Mutating an antibody Fv against a YbaB/EbfC family protein

The target is a YbaB/EbfC DNA-binding family protein from Phytohabitans flavus, possibly just one domain of it.

Target sequence (residues cited without a prefix): MSARDQAWLDEMADAERHEQLARAATSAMEEYGAGAARLASSTVEGRTRDGWVVVKVDGTGEVHQVTLRPEAVTRYSPSALGKVVTHTLRTAQLRAREAFEREVAKLSEPPALAESDELLRRARLD

Starting Fv (heavy chain H: and light chain L:, each numbered sequentially): VH: EVQLVESGGGLVQPGGSLRLSCAASGFDIIDNAMHWVRQAPGKGLEWVAYIIPLVGETYYADSVKGRFTISADTSKNTAYLQMNSLRAEDTAVYYCARQPLLYKNFLLALDYWGQGTLVTVSS VL: DIQMTQSPSSLSASVGDRVTITCRASQSNIFRLAWYQQKPGKAPKLLIYSASKLYSGVPSRFSGSRSGTDFTLTISSLQPEDFATYYCQQSSDDGSTFGQGTKVEIK

Co-folded model of the target and the binder:
């Protein structure tokens, strides 16, 4: 095998590796986008244990609804009710953030990248 | 200045009861979760319980459920731990600590601790 | 229940060394993690919250990081005042769990 033949074979292996990496990056971006869309279309609910204050945020943490039962407006002073709603919203938003971070964690090692590395190892690209 | 001062520790026989107090100053306990964390001599930290005084919600470690009761009196700015049916393994320094609930970053950590109060359960 | 396995249980290091302490969570859904420093006879002090955020007033030589279920506290250049026991803590809606602690001794 001539030096020219070896250089051509090396170039072909590099091109395959770059294509594999490009496909892996595209797949990771698509999985991230699908996860984000799923979170945005979902509802994350927060509520007090008694159920008198209920909040709904979407998976991105955006506030969609606050519902107060009659018991909430008669039991709490206006100042206390404001604090209760704030606490309930922050809890729901924390849960939404944690769900988002869980989806991002699924993307930390996309299967296509792992398969790409394995294919290159098997091909023994030294 | 934020301070937490525990009191009420002491020597008690097994099966006995004690009530610990955590007097807070420099902040309102209604804006926080208040925690009890204990440390047996020469051992690590063990979380015991917390209360969210704003909504009256309480949570306990399995090791103390049914025996301990956490409570708060917002007018006295004080949290309490009622400990019943005490056992030798409850011997520890008991710390109170706060968790800010209205802090911008929603601090899920204990940023201020008291000095602790010693509870000794022995015959 | 969530278990936090902290390692090493103790270590010795010289002033200026880079020190790394690890907590491993028994579950992959842990995001609420804090690190504390405790000196003998004293209450713990908060160093890191939310796995990687430096608490106010804590020296910048302390940092936290996460990789999957592994959480790491790093001291980039150990100082004489850093000998202490270090604890990780996870929190959930139902309670909290501490790691067993890591004692750092300075030669």
């Amino acid at each position: 095998m001539s030096a020219r033949d070896q250089a051509w074979l090396d170039e072909m292996a590099d091109a395959e590796r770059h294509e594999q990496l490009a496909r892996a990056a595209t797949s990771a971006m698509e999985e991230y986008g699908a996860g984000a869309a799923r979170l945005a279309s979902s509802t994350v609910e927060g509520r007090t244990r008694d159920g008198w204050v209920v909040v709904k945020v979407d998976g991105t943490g955006e506030v969609h609804q606050v519902t107060l039962r009659p018991e909430a407006v008669t039991r709490y002073s206006p100042s206390a009710l404001g604090k209760v709603v704030t606490h309930t919203l922050r809890t729901a938003q924390l849960r939404a953030r944690e769900a988002f971070e869980r989806e991002v964690a699924k993307l930390s090692e996309p299967p296509a990248l792992a398969e790409s590395d394995e294919l290159l190892r098997r091909a023994r690209l030294d | 200045e934020v301070q937490l001062v525990e009191s009420g520790g002491g020597l008690v026989q097994p099966g006995g009861s004690l009530r610990l107090s955590c007097a807070a100053s420099g902040f309102d306990i209604i804006d926080n979760a208040m925690h009890w964390v204990r440390q047996a001599p020469g051992k690590g930290l063990e979380w015991v319980a917390y209360i969210i005084p704003l909504v009256g919600e309480t949570y306990y470690a399995d090791s103390v459920k049914g025996r301990f009761t956490i409570s708060a009196d917002t007018s006295k700015n004080t949290a309490y731990l009622q400990m019943n049916s005490l056992r030798a393994e409850d011997t520890a320094v008991y710390y109170c600590a706060r968790q800010p609930l209205l802090y911008k970053n929603f601090l899920l950590a204990l940023d201020y601790w008291g000095q602790g109060t010693l509870v000794t359960v022995s015959s | 229940d969530i278990q936090m396995t902290q390692s090493p249980s103790s270590l010795s290091a010289s002033v200026g060394d880079r020190v790394t302490i690890t907590c491993r969570a028994s579950q992959s859904n842990i995001f609420r993690l804090a690190w504390y420093q405790q000196k003998p006879g004293k209450a713990p002090k908060l160093l890191i919250y939310s796995a990687s955020k430096l608490y106010s007033g804590v020296p910048s030589r302390f940092s936290g990081s996460r990789s999957g279920t592994d959480f790491t506290l790093t001291i980039s250049s150990l100082q004489p005042e850093d000998f202490a026991t270090y604890y990780c803590q996870q929190s959930s809606d139902d309670g909290s769990t501490f790691g067993q602690g890591t004692k750092v001794e300075i030669k």

The structures and effects described here are all computed predictions, and none has been checked by experiment.

1. The first candidate has D to E at position H:31, L to Y at H:108 and F to R at L:31, and at first pass it is predicted to hurt binding badly. In the parent, H:D31 forms a salt bridge with K83, H:L108 rests on L94, and L:F31 lies against E98, E101 and R102. The mutant has no reliable pose, so there are no new contacts to read, and the three mutations cannot be separated. The starting design remains the parent.

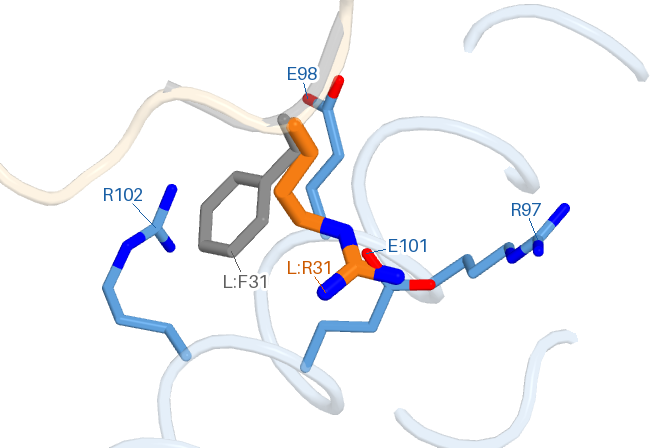
F to R at L:31 near R97, E98, E101 and R102, overlaid on the parent's pose, with the old side chain gray, the new one orange and target residues blue. These views use one predicted model apiece and draw its polar contacts as dashes; only those that persist from model to model count as bonds in the text.

2. Carrying only F to Y at position L:31, the modelled complex appears far less stable than the parent's. The ring that sat against E98, E101 and R102 gains just a hydroxyl, yet the Fv no longer settles convincingly on the target. The contacts do not explain so large an effect, and the mutation is dropped.

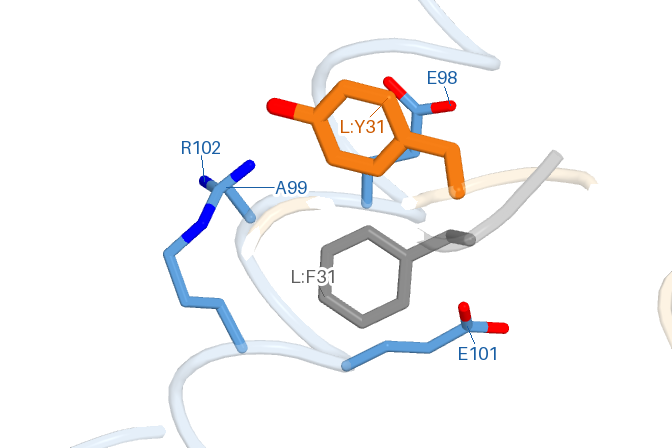
F to Y at L:31, overlaid on the parent's pose beside E98, A99, E101 and R102.

3. With Y to Q at position H:103, the predicted interaction is reinforced. The tyrosine only grazed R90, whereas the glutamine hydrogen-bonds to it through its own backbone, and neighbouring H:L102 picks up a contact with H87. Since the new bond uses the main chain, I suspect that shedding the ring lets CDR-H3 sit better against the target helix. This candidate becomes the parent.

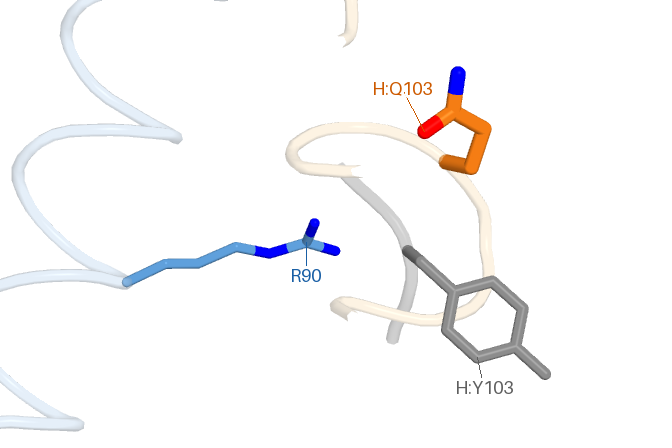
Y to Q at H:103, shown with target R90.

4. For I to H at position H:52, L to Y at H:102 and F to E at L:31, the computed outcome is a large loss of engagement. In the parent, H:I52 hardly reaches H87, H:L102 covers K83, T86 and H87, and L:F31 holds its patch around E98. No dependable pose remains. A glutamate facing E98 and E101 could be repelled, but that is only one possible cause, and the parent stays.

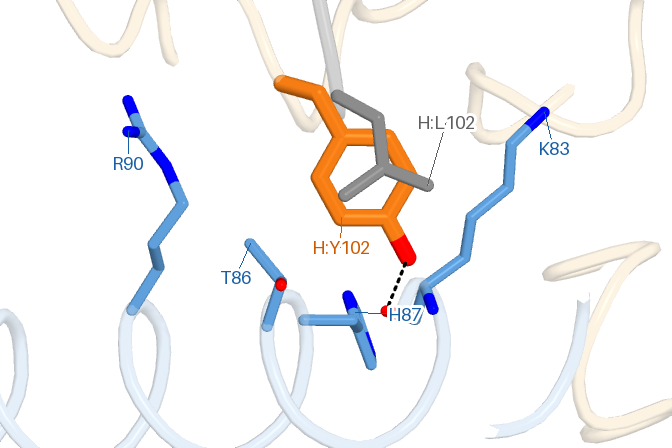
L to Y at H:102, with K83, T86, H87 and R90.

5. Once E to Q at position H:57, Y to S at H:59 and R to K at L:32 are introduced, the Fv is expected to be a much weaker binder. Both CDR-H2 residues lean on R49 in a target loop, H:E57 hydrogen-bonding to its backbone and H:Y59 bonding to it as well. L:R32 lies on L94 and pairs with E98. Removing a charge and a ring while shortening that arginine may loosen two anchors at once, though the pose is too uncertain to tell. None of this is kept.

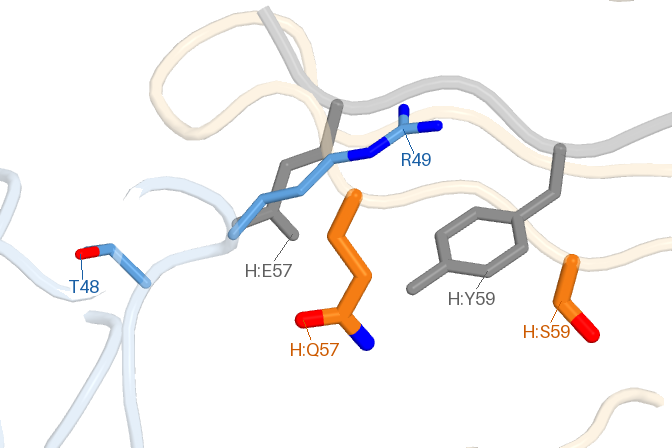
E to Q at H:57 and Y to S at H:59, beside T48 and R49.

6. At first look, L to N at position H:101, L to F at H:108 and R to K at L:32 seem to damage modelled binding severely. H:L101 had rested on H87 and bonded to R90 through its backbone, while H:L108 and L:R32 both touched L94. The mutant cannot be placed with confidence. Lysine at L:32 has now appeared in two heavy losses, which is suggestive, but never alone. The parent is unchanged.

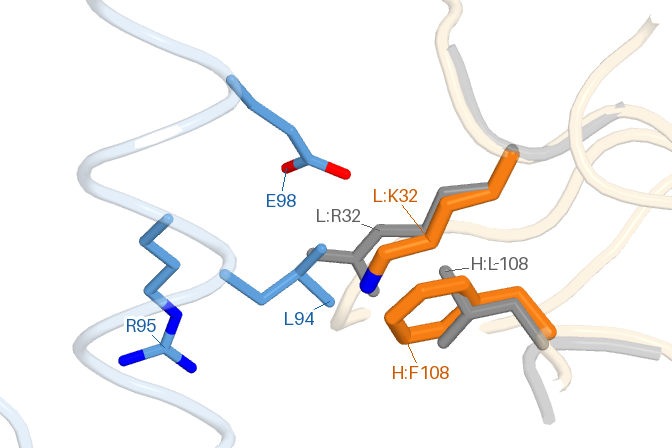
R to K at L:32 and L to F at H:108, overlaid on the parent's pose near L94, R95 and E98.

7. Carrying I to L at position H:52, L to R at H:102 and F to W at H:106, the predicted complex looks much less stable than the parent's. Here there is a pose to read. H:L52 now packs against H87, and H:W106 keeps the phenylalanine's contacts with R90 and L94. H:R102, however, gives up K83, T86 and H87 and merely brushes R90. H:L101 also loses H87, and L:N29 loses R102. A positive charge between K83 and R90 is the likeliest trouble, although it is not isolated. The candidate is discarded.

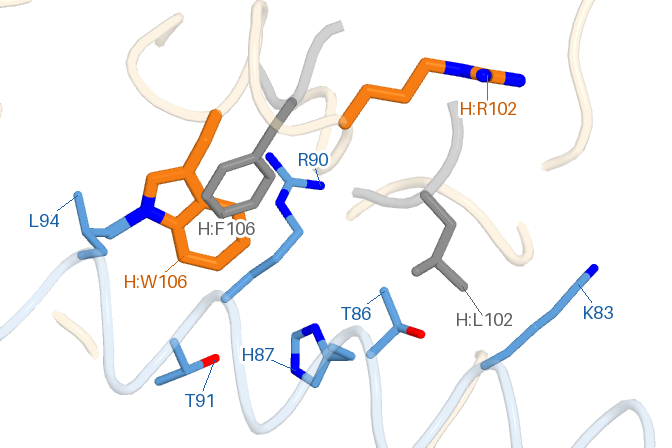
F to W at H:106 and L to R at H:102, with K83, T86, H87, R90, T91 and L94.

8. With T to S at position H:58, L to K at H:102 and L to F at L:33, the computed interaction is badly undermined. H:T58 had a backbone hydrogen bond to R49, and L:L33 had no consistent contact with the target. No credible pose emerges. Lysine again brings positive charge to the K83, T86 and H87 patch, which fits the previous reading without proving it. We keep the parent.

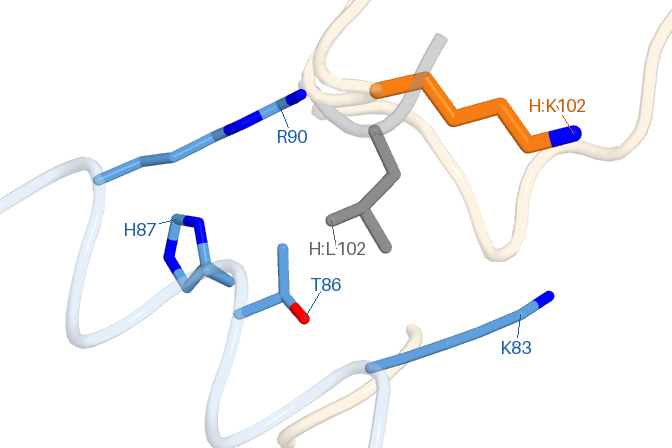
L to K at H:102, overlaid on the parent's pose by K83, T86, H87 and R90.

9. The predicted result of L to E at position H:101, Q to Y at H:103 and R to D at L:32 is a steep loss of engagement. The two heavy-chain residues had both bonded to R90 through their backbones, and the mutant has no trustworthy pose. Restoring the tyrosine reverses the mutation of candidate 3, and aspartate at L:32 would put like charges where the E98 salt bridge was. Either could contribute, as could losing the leucine on H87. The parent stands.

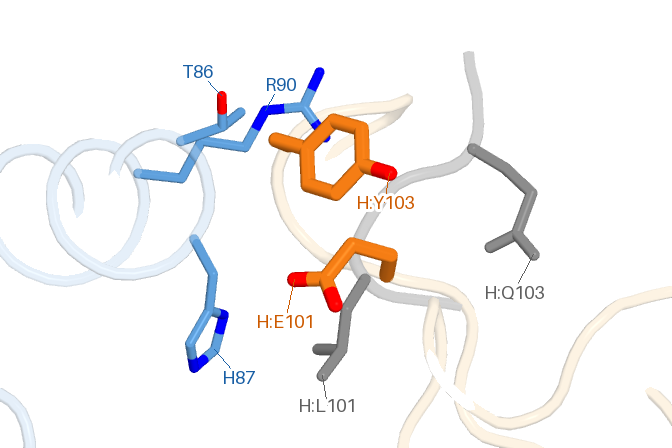
Q to Y at H:103 and L to E at H:101, overlaid on the parent's pose near T86, H87 and R90.

10. Once N to S at position L:29 is introduced, the Fv is predicted to bind about as tightly as the parent. The asparagine lay against R102 and the shorter serine scarcely reaches it, so that contact probably counts for little. With nothing gained, the mutation is not carried forward.

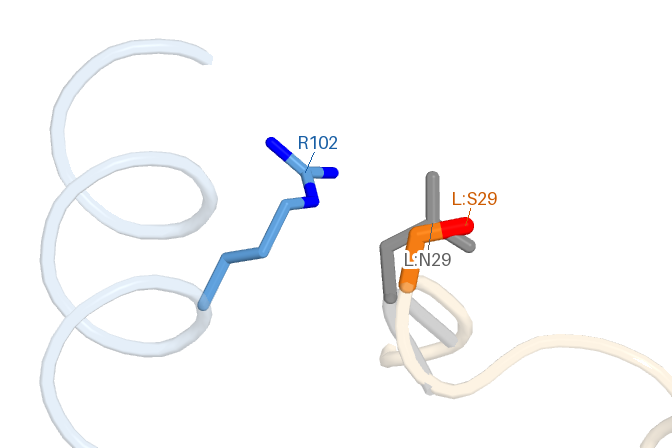
N to S at L:29 beside R102, with the parent overlaid on the candidate's pose.

11. Another pass at F to Y at position L:31, now on the parent containing H:Q103, suggests a large drop in predicted binding. As in candidate 2, the phenylalanine had packed against E98, E101 and R102, and the tyrosine version has no convincing pose. The contacts again offer no reason, and the parent is retained.

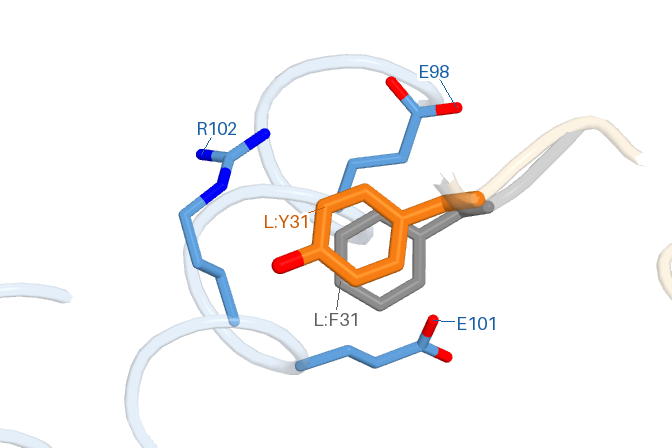
F to Y at L:31, overlaid on the parent's pose with E98, E101 and R102.

12. Carrying T to Q at position H:58 and L to F at H:102, the modelled complex appears more stable than the parent's. H:Q58 preserves the backbone bond to R49, and H:F102 covers the same K83, T86 and H87 as the leucine. Over in CDR-L1, L:F31 gains contacts with L94 and R97, hinting at a small reseating of the Fv. A flat, nonpolar ring may fill the H:102 site better, but neither mutation was tried alone. Both go into the new parent.

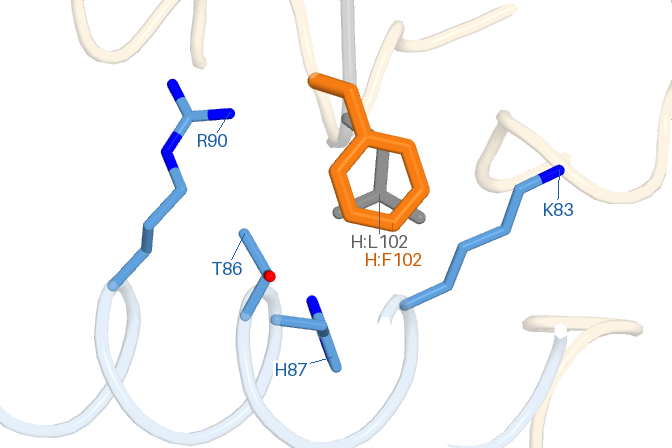
L to F at H:102, with K83, T86, H87 and R90.

13. With F to D at position H:106, N to S at L:29 and F to Y at L:31, the predicted interaction is strengthened. H:F106 had packed against R90 and L94, whereas the aspartate forms salt bridges with R90 and R97. L:N29 only skimmed E98 in this parent, and the serine contacts and hydrogen-bonds to it. L:Y31 keeps L94, R97 and E98 but lets go of E101. Pairing an acid with two arginines is an appealing explanation, though the credit is shared. On earlier parents the serine was neutral and the tyrosine very costly, so their effects seem to depend on their surroundings. All three are carried forward.

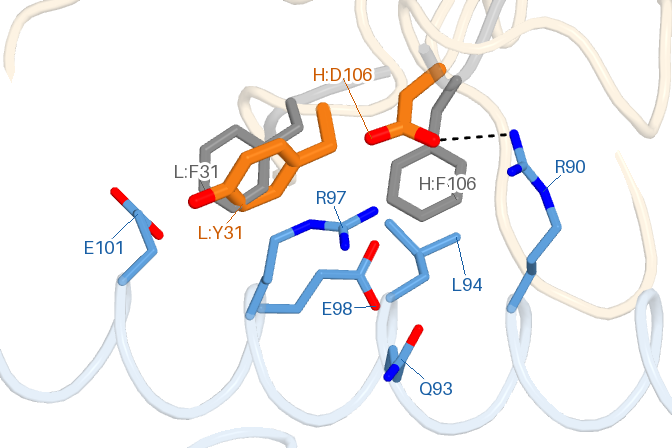
F to Y at L:31 and F to D at H:106, with R90, Q93, L94, R97, E98 and E101.

14. For L to D at position H:54, the computed outcome is a large loss of engagement. The leucine packed against K83 and V84, and the mutant has no dependable pose. Although aspartate could in principle pair with K83, the site probably needs nonpolar cover for V84 and the lysine's aliphatic stem. The parent is kept.

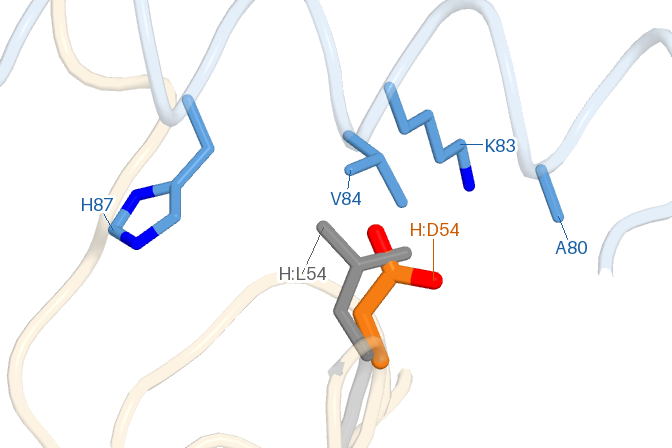
L to D at H:54, overlaid on the parent's pose near A80, K83, V84 and H87.

Candidate 13 is the best design overall, with a confidently modelled interface and far better predicted binding than the start. It carries H:Q58, H:F102, H:Q103, H:D106, L:S29 and L:Y31.

Final sequence: VH: EVQLVESGGGLVQPGGSLRLSCAASGFDIIDNAMHWVRQAPGKGLEWVAYIIPLVGEQYYADSVKGRFTISADTSKNTAYLQMNSLRAEDTAVYYCARQPLFQKNDLLALDYWGQGTLVTVSS VL: DIQMTQSPSSLSASVGDRVTITCRASQSSIYRLAWYQQKPGKAPKLLIYSASKLYSGVPSRFSGSRSGTDFTLTISSLQPEDFATYYCQQSSDDGSTFGQGTKVEIK

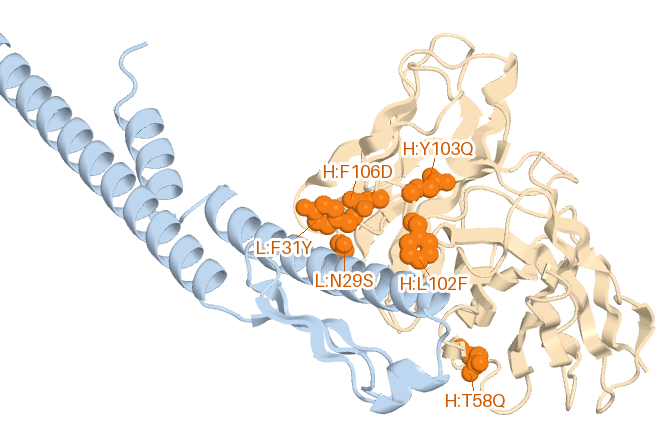
The whole final complex, with the target pale blue, the binder pale orange and side chains that differ from the start as orange spheres.

For this target, the predictions favor nonpolar cover along the helix, with matched charges around it. That means leucine at H:54 on K83 and V84, phenylalanine at H:102 on K83, T86 and H87, and leucine at H:108 and an aromatic ring at L:31 on L94. Glutamine is preferred to tyrosine at H:103, where the backbone bonds to R90. In the best model, H:D31 meets K83, H:D106 meets R90 and R97, and L:D93 meets R95, while L:R32 and framework L:R66 pair with E98 and E101. H:E57, H:Q58 and H:Y59 hold R49. Most of these roles are read from contacts and were not probed singly.

The clearest thing to avoid is an acid at H:54. Arginine, lysine or tyrosine at H:102, a charge at L:31 and replacement of L:R32 also look unfavorable, though each was seen only in combination. Tyrosine at L:31 is supported only alongside the other mutations of the final design.